Substitutions in a nanobody against a Pseudoalteromonas lipoprotein

The target, a Pseudoalteromonas lipoprotein or possibly one domain of it: MKKCLFFSLFPFFIFGCATPYKPNGMGGGYDDWKLGEGLYRVAFHGNGHSTKQQVNDYWHRRSSELCNGDYEVLEVHKTVSVMGISGELSSSLSVNQEAEIPIQIGKIQCL

The starting nanobody binder, numbered sequentially along its chain: QVQLQESGGGLVQAGGSLRLSCAASGNTSSISSMGWYRQAPGKEREFVAAIIIVGITFYADSVKGRFTISRDNAKNTVYLQMNSLKPEDTAVYYCASNGERYWGQGTQVTVSS

A model of the two together, with the target as the first chain:
């Protein structure tokens, strides 16, 4: 799990970001689609701070919540979304970088 | 808040084609996925197709190979190209975004035999 650090220096403090467990939106989250009786497709979207392990753990958490218990995994696809990050460090220097954002999508059958 | 508006429904003969559109407005930068559901009279709403913003698509088995979902990011619009239409495809088709979080009003598709 990526460590979010609350570090406070007077008068400054720095917030790190964990992967949020919430409906998908800013910072990531889950999407789910009901495909039939007890059958769902589930996606979990990370952010630039997320590990594949965190996304996998949250994917399984959402799957368990949808089924209110156990489920069988029928399909899993793990991929990344590439997000361009650019910025200006000085008047003569700029930075362009890409961040890999993990995404896990799969299909489950509630038991 | 995201608002979704479907268009392109209508009456078509079996074997024909239609293209549905769903235009999104409002807080479109928050959209993570868009998709289509349908509901025939007296039946439960069922999943048809979805596209996730990174381009991954998936389909219900009943439409795979006949329907194609695509997205125009510049217009915040998703399309459903429906080919080889059958009478059992007759339904109100609903656009949804962010999984099943936001819904349009629906557009009627009627496939005559």
């Amino acid at each position: 799990m990526k460590k979010c650090l609350f570090f406070s220096l007077f008068p400054f403090f720095i917030f790190g970001c964990a992967t949020p467990y919430k409906p998908n939106g800013m910072g990531g989250g889950y999407d789910d689609w009901k495909l039939g009786e007890g059958l769902y497709r589930v996606a979990f979207h990370g952010n630039g701070h997320s590990t594949k392990q965190q996304v996998n753990d949250y994917w399984h958490r959402r799957s368990s919540e949808l089924c209110n218990g156990d489920y069988e995994v029928l399909e899993v696809h793990k991929t990344v979304s590439v997000m361009g990050i650019s910025g200006e460090l000085s008047s003569s220097l700029s930075v362009n970088q890409e961040a890999e954002i993990p995404i896990q999508i799969g299909k489950i059958q509630c038991l | 808040q995201v608002q979704l508006q479907e268009s392109g429904g209508g009456l078509v003969q079996a074997g024909g084609s239609l293209r549905l559109s769903c235009a999104a407005s409002g807080n479109t930068s928050s959209i993570s996925s868009m998709g289509w559901y349908r509901q025939a009279p007296g039946k439960e709403r069922e999943f048809v197709a979805a596209i996730i913003i990174v381009g991954i698509t998936f389909y219900a088995d009943s439409v795979k190979g006949r329907f194609t979902i695509s997205r125009d990011n510049a217009k915040n619009t998703v399309y459903l190209q429906m080919n080889s239409l059958k009478p059992e495809d007759t339904a109100v088709y609903y656009c949804a975004s962010n999984g099943e979080r936001y819904w349009g009003q629906g557009t009627q598709v009627t496939v005559s035999s």

Every structure and every change in binding described here came from prediction, not measurement.

Candidate 1. Judged against the starting design, which was the first baseline, V54L conferred diminished predicted binding. Binder V54, in CDR2, had rested against I103 on a target strand. Leucine keeps the hydrophobic character and reaches farther, but the variant could not be placed reliably on the target, so no new contacts were available to explain the loss. V54 stayed.

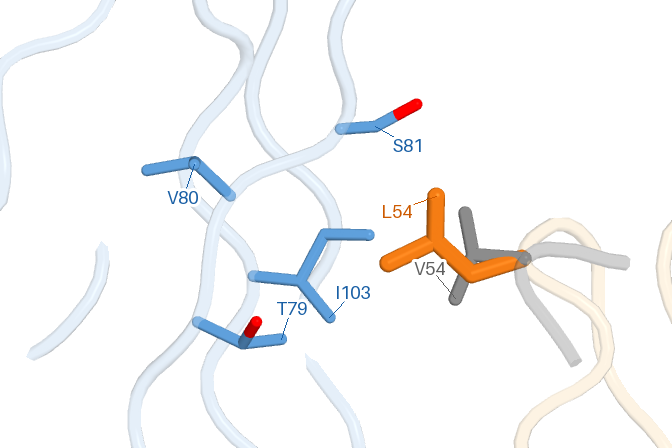
V54L near target T79, V80, S81 and I103, with the old side chain in gray, the new one in orange and target residues in blue. In every panel, a dashed line is a polar contact in that particular model; a bond that most other predictions lack is treated as absent in the text.

Candidate 2. As a result of N98S, a great deal of predicted affinity was gained. In CDR3, binder N98 had only grazed target N24 and D31. The shorter serine hydrogen-bonded to target D31 and the backbone of D32, and fitted against D31 and W33. Further hydrogen bonds joined binder S33 to target D31, binder Y37 to the target K34 backbone, and the binder G99 backbone to that of target D32. Binder E44 also moved away from the like-charged target E37, while binder I52 and I56 lost some hydrophobic contact. A small hydroxyl side chain probably let CDR3 settle closely along this strand. The candidate became the baseline.

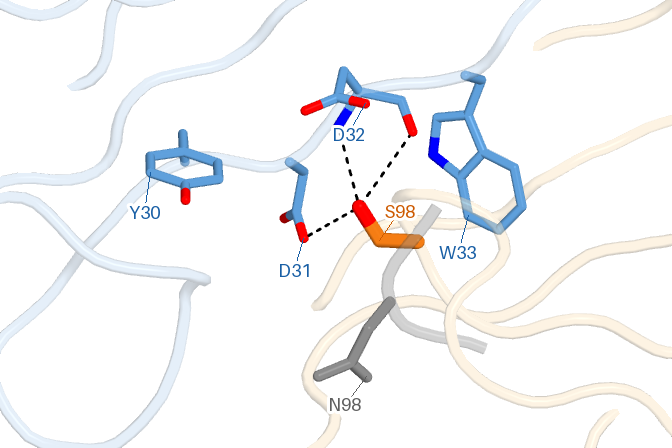
N98S beside target Y30, D31, D32 and W33, with the old binder laid onto the new pose.

Candidate 3. For the G35R variant, the predicted strength of binding shrank sharply. Binder G35, at the end of CDR1, had lain in light contact with target W33, and the arginine variant yielded no dependable model of the complex. Glycine has no side chain, so it may have been leaving room that the tryptophan and its neighbors needed. The baseline kept G35.

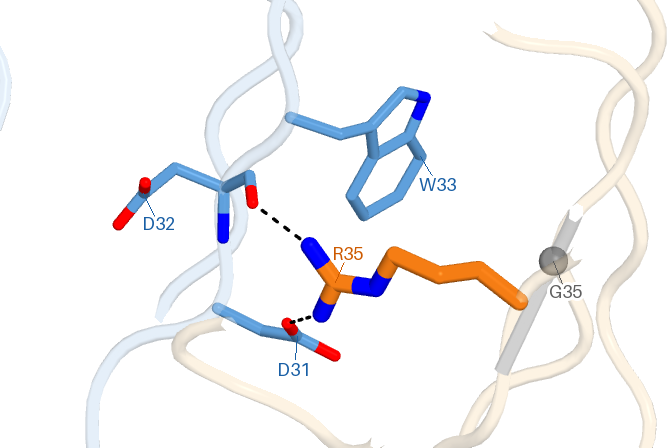
G35R beside target D31, D32 and W33.

Candidate 4. Judged against the baseline, which now carried S98, V54L conferred essentially no change in predicted binding. Binder V54 had contacted target I103, and leucine kept that contact while also reaching target S81, to no evident benefit. The same substitution had been harmful in the starting design, so its effect seemed to depend on the rest of the interface. It was not carried forward.

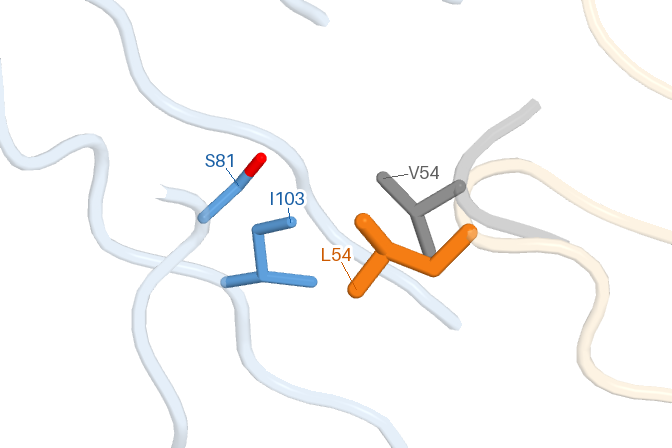
V54L beside target S81 and I103.

Candidate 5. As a result of S98I, much of the predicted affinity was lost. Isoleucine still lay against target D31 and W33, but it could not reproduce the serine's hydrogen bonds to D31 and the D32 backbone. The binder shifted: I52, I56 and F58 gained hydrophobic contacts, while S32 lost its packing against target N24, and S33 and Y37 lost theirs against target W33. A branched, nonpolar group apparently suited this tight, polar site poorly. S98 stayed.

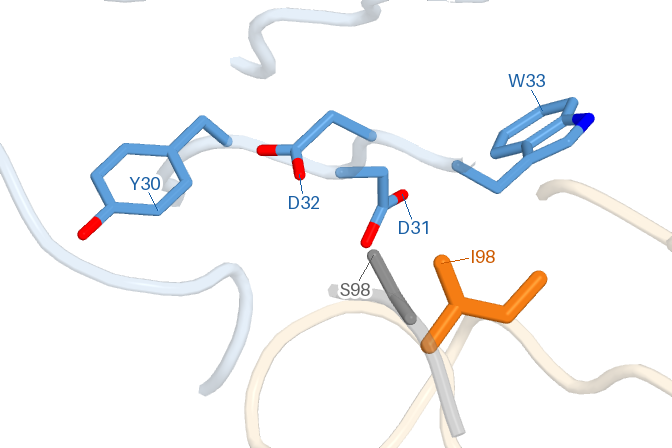
S98I beside target Y30, D31, D32 and W33.

Candidate 6. For the S33D/G35V/F58H/E100Y variant, the modelled strength of binding fell steeply, and no reliable complex emerged. Binder S33 had hydrogen-bonded to target D31, so an aspartate there risked repulsion. Valine added bulk at binder G35 beside target W33, histidine replaced the F58 ring that lay against target R41 and I105, and tyrosine replaced E100, which only brushed target K34. No single substitution could be blamed, and none was kept.

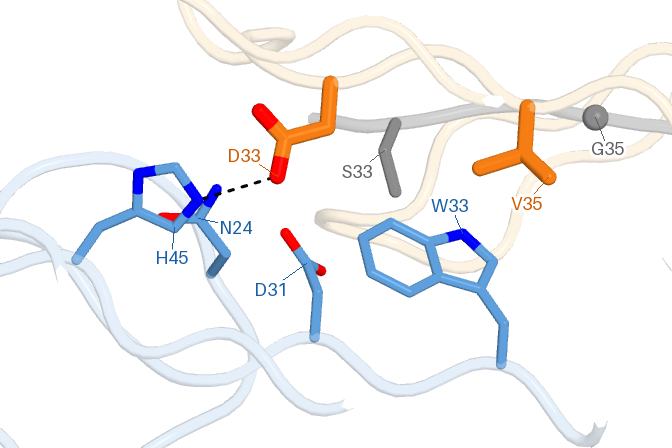
S33D and G35V near target N24, D31, W33 and H45.

Candidate 7. Judged against the baseline, S33Y/F58R/S97D/S98G conferred greatly diminished predicted binding, with the binder's position left uncertain. The set removed the hydroxyls of binder S33 and S98 that had bonded to target D31. It also put a positive charge at binder position 58, near target R41, and a negative one at position 97, near target W33. Any of these might have contributed, and the baseline stood.

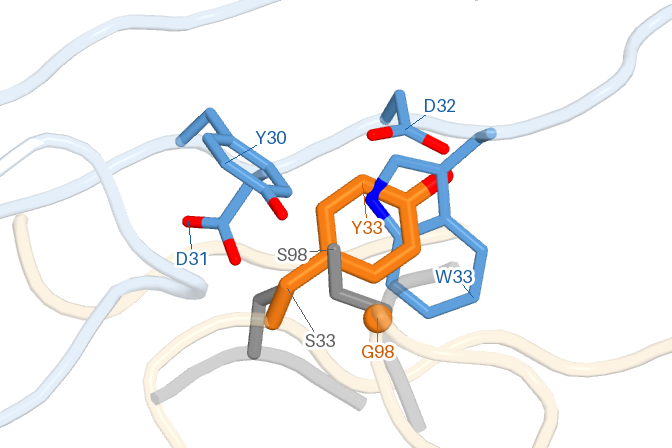
S98G and S33Y near target Y30, D31, D32 and W33, with the variant laid onto the earlier design's pose.

Candidate 8. As a result of T28I/F58L/S98G/E100T, predicted affinity dropped a long way, and the complex could not be modelled with confidence. Binder T28, in CDR1, had made no lasting contact, and E100 very little. The more obvious suspects were the loss of the binder F58 ring against target R41 and I105 and of the S98 hydroxyl beside target D31, although this candidate could not separate them. It was set aside.

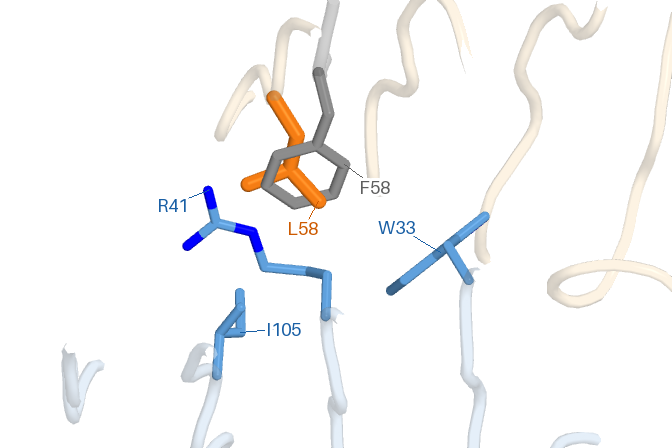
F58L near target W33, R41 and I105.

Candidate 9. For the variant with S98G alone, the predicted strength of binding shrank. Glycine merely skimmed target D31, giving up the serine's hydrogen bonds and its contact with target W33. Binder Y37 let go of target W33 and the K34 backbone, and binder S32 lost packing against target N24. New contacts from binder I52 and V54 did not make up for this. Smallness alone was evidently insufficient here, which suggested that the hydroxyl mattered in this baseline. S98 was retained.

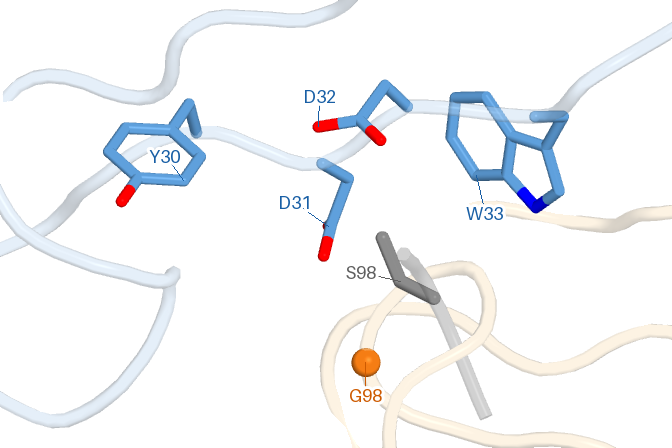
S98G beside target Y30, D31, D32 and W33.

Candidate 10. Judged against the baseline, G35S conferred much weaker predicted binding. Serine touched target W33 as lightly as glycine had, but the neighboring contacts suffered. Binder S33 and Y37 no longer pressed against W33, and Y37 lost its hydrogen bond to the target K34 backbone, while binder I52 and V54 picked up contacts with target W33 and S81, respectively. Taken with G35R, this implied that even a small side chain disturbed the fit around the tryptophan. G35 stayed.

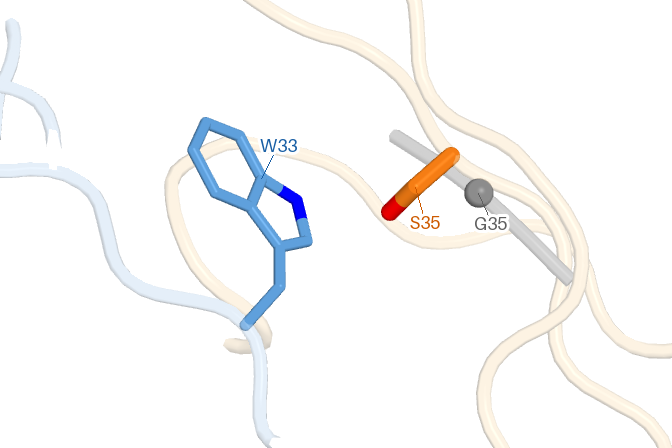
G35S beside target W33.

Candidate 11. As a result of V54A, predicted affinity was neither appreciably gained nor lost. Alanine reduced the binder's packing against target I103 to a glancing touch. Since both a longer and a shorter side chain had now been tolerated in this baseline, the contact seemed to contribute little to it. The substitution was not adopted.

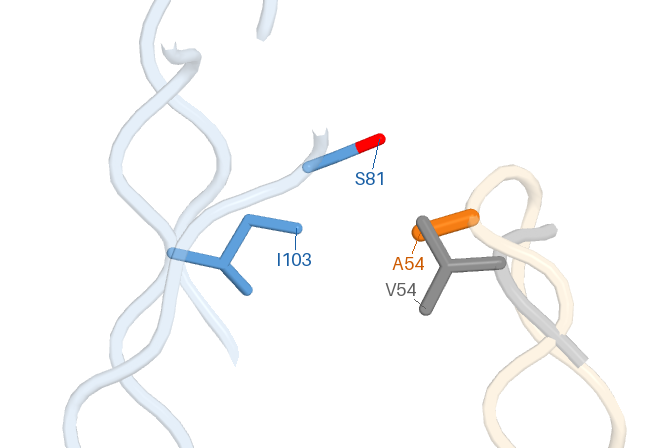
V54A beside target S81 and I103.

Candidate 12. For the S29R/S32N/F58I/G99D variant, the computed strength of binding declined severely, and no trustworthy placement was found. Binder S29 had only brushed target G25 and M26, but binder S32 had hydrogen-bonded to target N24, and F58 had lain against target R41 and I105. Binder G99 had paired backbones with target D32, where an added aspartate could have brought both crowding and repulsion. These effects could not be separated, and the baseline was unchanged.

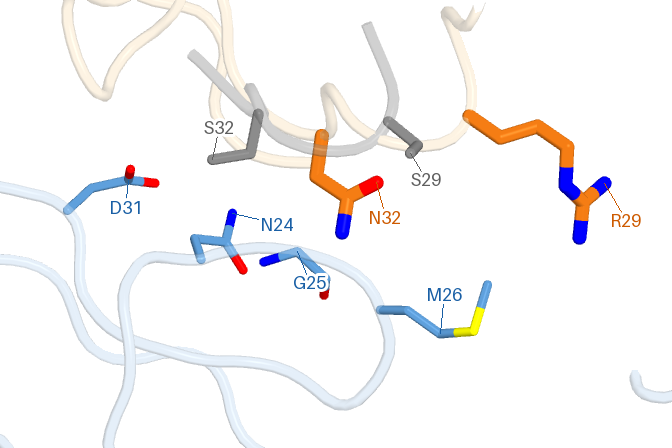
S32N and S29R near target N24, G25, M26 and D31.

Candidate 13. Judged against the baseline, A50T/V54A/F58L/S98I conferred far poorer predicted binding and gave no convincing complex. On their own, V54A had been neutral and S98I very damaging, so the latter may have been enough to account for the result. Threonine also enlarged binder A50, which sat against target W33, and leucine removed the aromatic ring at binder position 58. Their separate effects remained unknown, and nothing was carried forward.

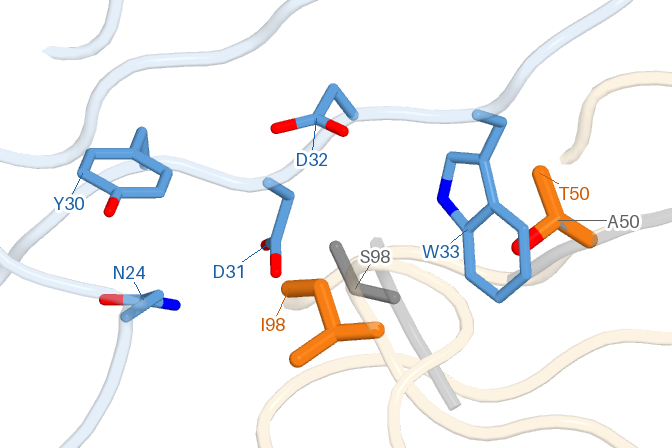
S98I and A50T near target N24, Y30, D31, D32 and W33, with the variant laid onto the earlier design's pose.

Candidate 14. As a result of S30T/S98K/G99N/E100S, predicted affinity was heavily reduced, and the binding geometry became uncertain. Binder S30 and E100 had made only faint contact with target N24 and K34, respectively, whereas S98 and G99 had held CDR3 against target D31 and D32. Lysine might seem a good partner for those acids, but it is long for a site that serine had filled closely. The cause could not be assigned to one substitution, and the baseline remained.

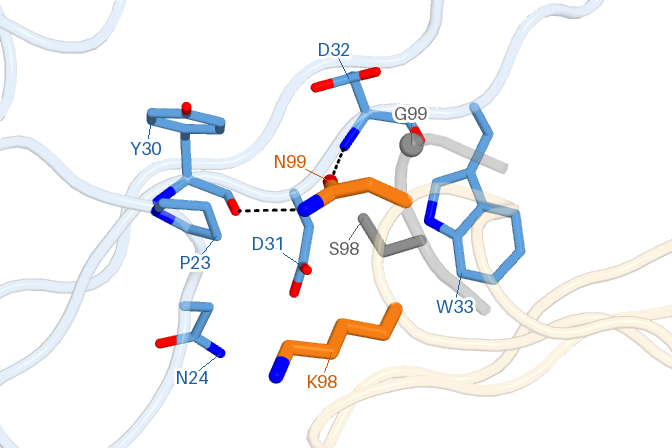
S98K and G99N near target P23, N24, Y30, D31, D32 and W33.

Candidate 15. For the S29P variant, the predicted strength of binding persisted at about the same level. Binder S29 had grazed target G25 and M26, and proline made no consistent contact. Binder I52 and F58 gained packing against target W33, as did binder I56 against target I105, without a clear benefit. This edge of CDR1 appeared tolerant of change. The baseline kept S29.

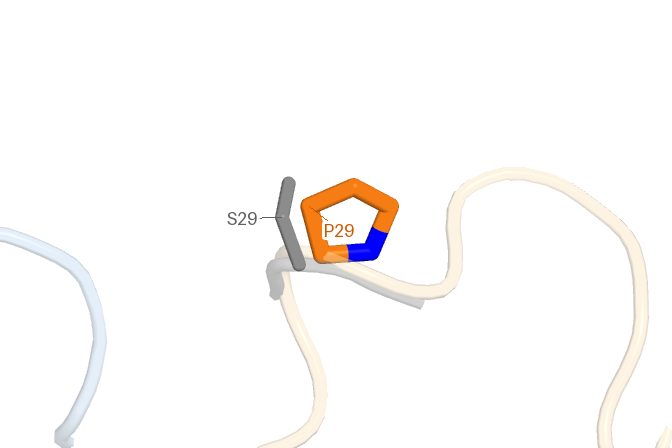
S29P, with no target residue close enough to be drawn.

Candidate 16. Judged against the baseline, I52D conferred improved predicted binding. Binder I52, in CDR2, had loosely touched target D31, W33, H45 and I105, and the aspartate only brushed H45. Elsewhere, binder S33 gained a hydrogen bond to target W33, and binder F58 and A96 closed against that ring, while binder V54 and F58 lost contact with target I103 and I105, respectively. The aspartate's own contacts did not explain the gain; removing the isoleucine may have let the binder settle around W33. This became the baseline.

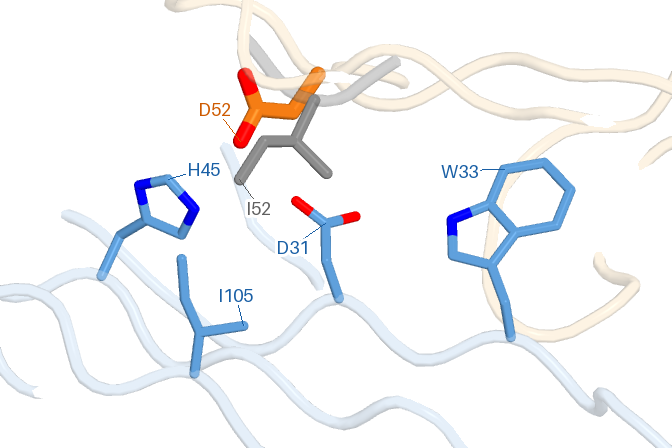
I52D near target D31, W33, H45 and I105.

Candidate 17. As a result of S29F/V54L/S97G/E100G, predicted affinity was gained. Binder V54 had been just grazing target H45 and S81, whereas leucine lay firmly against H45 and I103. Binder position 29 made no steady contact before or after, and the new CDR3 glycines gave up faint contacts with target W33 and K34. Binder D52 now formed a salt bridge with target R41, and F58 reached target L35. The gain came even though binder S98 lost its hydrogen bond to target D31 and its packing against W33, and G99 lost its backbone bond to target D32. A better-seated CDR2 may have compensated, but no one substitution could be credited. All four entered the baseline.

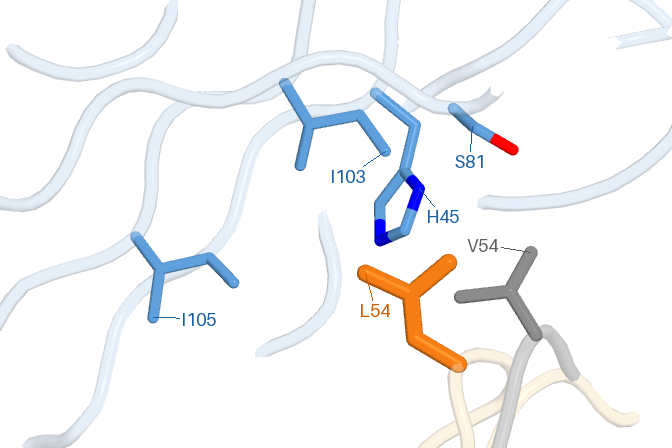
V54L near target H45, S81, I103 and I105.

Candidate 18. For the G35I/A50Y/F58D/S98Y variant, the predicted strength of binding shrank drastically. Binder I35 pressed against target W33, and Y50 extended the alanine's contact with W33 to target R41. Binder D58 kept the contact with target L35 and formed salt bridges with R41 and K107, but it lost W33 and approached the like-charged target E75. Binder Y98, like the serine before it, touched the target only lightly. The binder shifted, its L54 and I56 finding new partners while its S32 and S33 lost their hydrogen bonds to target D31. Added bulk around W33 plausibly displaced it, though the substitutions were not tested apart. The candidate was dropped.

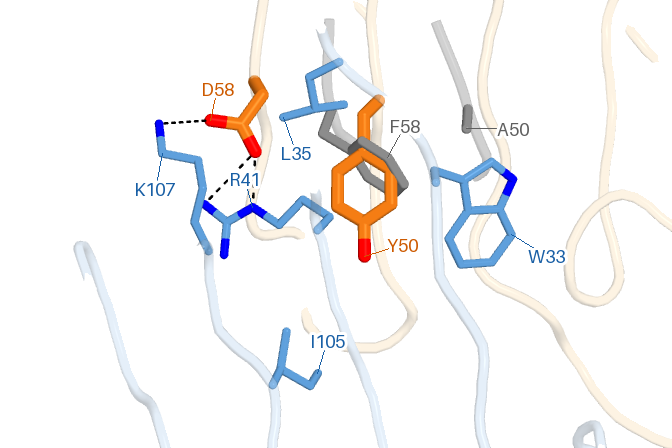
F58D and A50Y near target W33, L35, R41, I105 and K107.

The best design overall was candidate 17. It carried S29F/I52D/V54L/S97G/N98S/E100G, had a confidently modelled interface and was predicted to bind far better than the starting design.

Its sequence: QVQLQESGGGLVQAGGSLRLSCAASGNTFSISSMGWYRQAPGKEREFVAAIDILGITFYADSVKGRFTISRDNAKNTVYLQMNSLKPEDTAVYYCAGSGGRYWGQGTQVTVSS

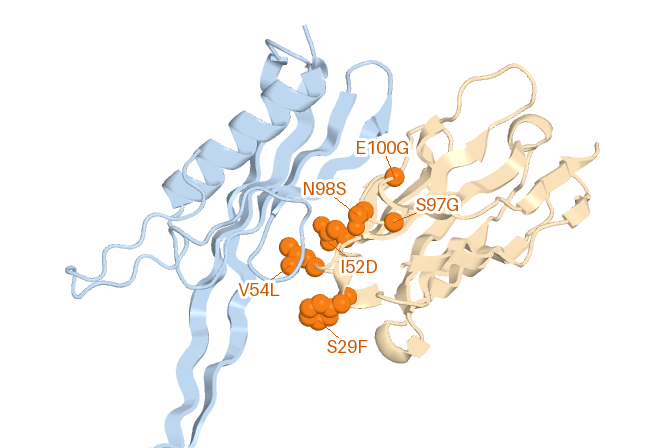
The whole final complex, with the target in pale blue, the binder in pale orange and the side chains that differ from the start as orange spheres.

The predictions favored a binder built around target W33 and its strand. In the final model, aromatic binder residues Y37, F47 and F58 and small residues S33, A50 and A96 surrounded that tryptophan, with glycine at position 35 apparently leaving it room. Small hydroxyl side chains at binder positions 32 and 33 hydrogen-bonded to target D31, and binder Y37 bonded to the target K34 backbone. Serine was the preferred residue at binder position 98, outperforming asparagine, isoleucine and glycine, although its bond to target D31 did not survive in the final model.

Around this core, the predictions favored an aspartate at binder position 52, which ended up paired with target R41. Leucine at position 54 covered target H45 and I103, but its value depended on context, and position 29 seemed permissive. Binder R101 rested against target P23, while binder E44 again lay near the like-charged target E37, a pairing no substitution addressed directly.

The models argued against adding a side chain at binder position 35, putting bulk at position 98, or trading the hydrogen bonds to target D31 for extra contacts elsewhere when that shifted the binder. Every candidate that replaced binder F58 also fared much worse, though always in combination with other substitutions. Overall, a close fit around target W33 appeared to matter more to predicted binding than new contacts at the margins.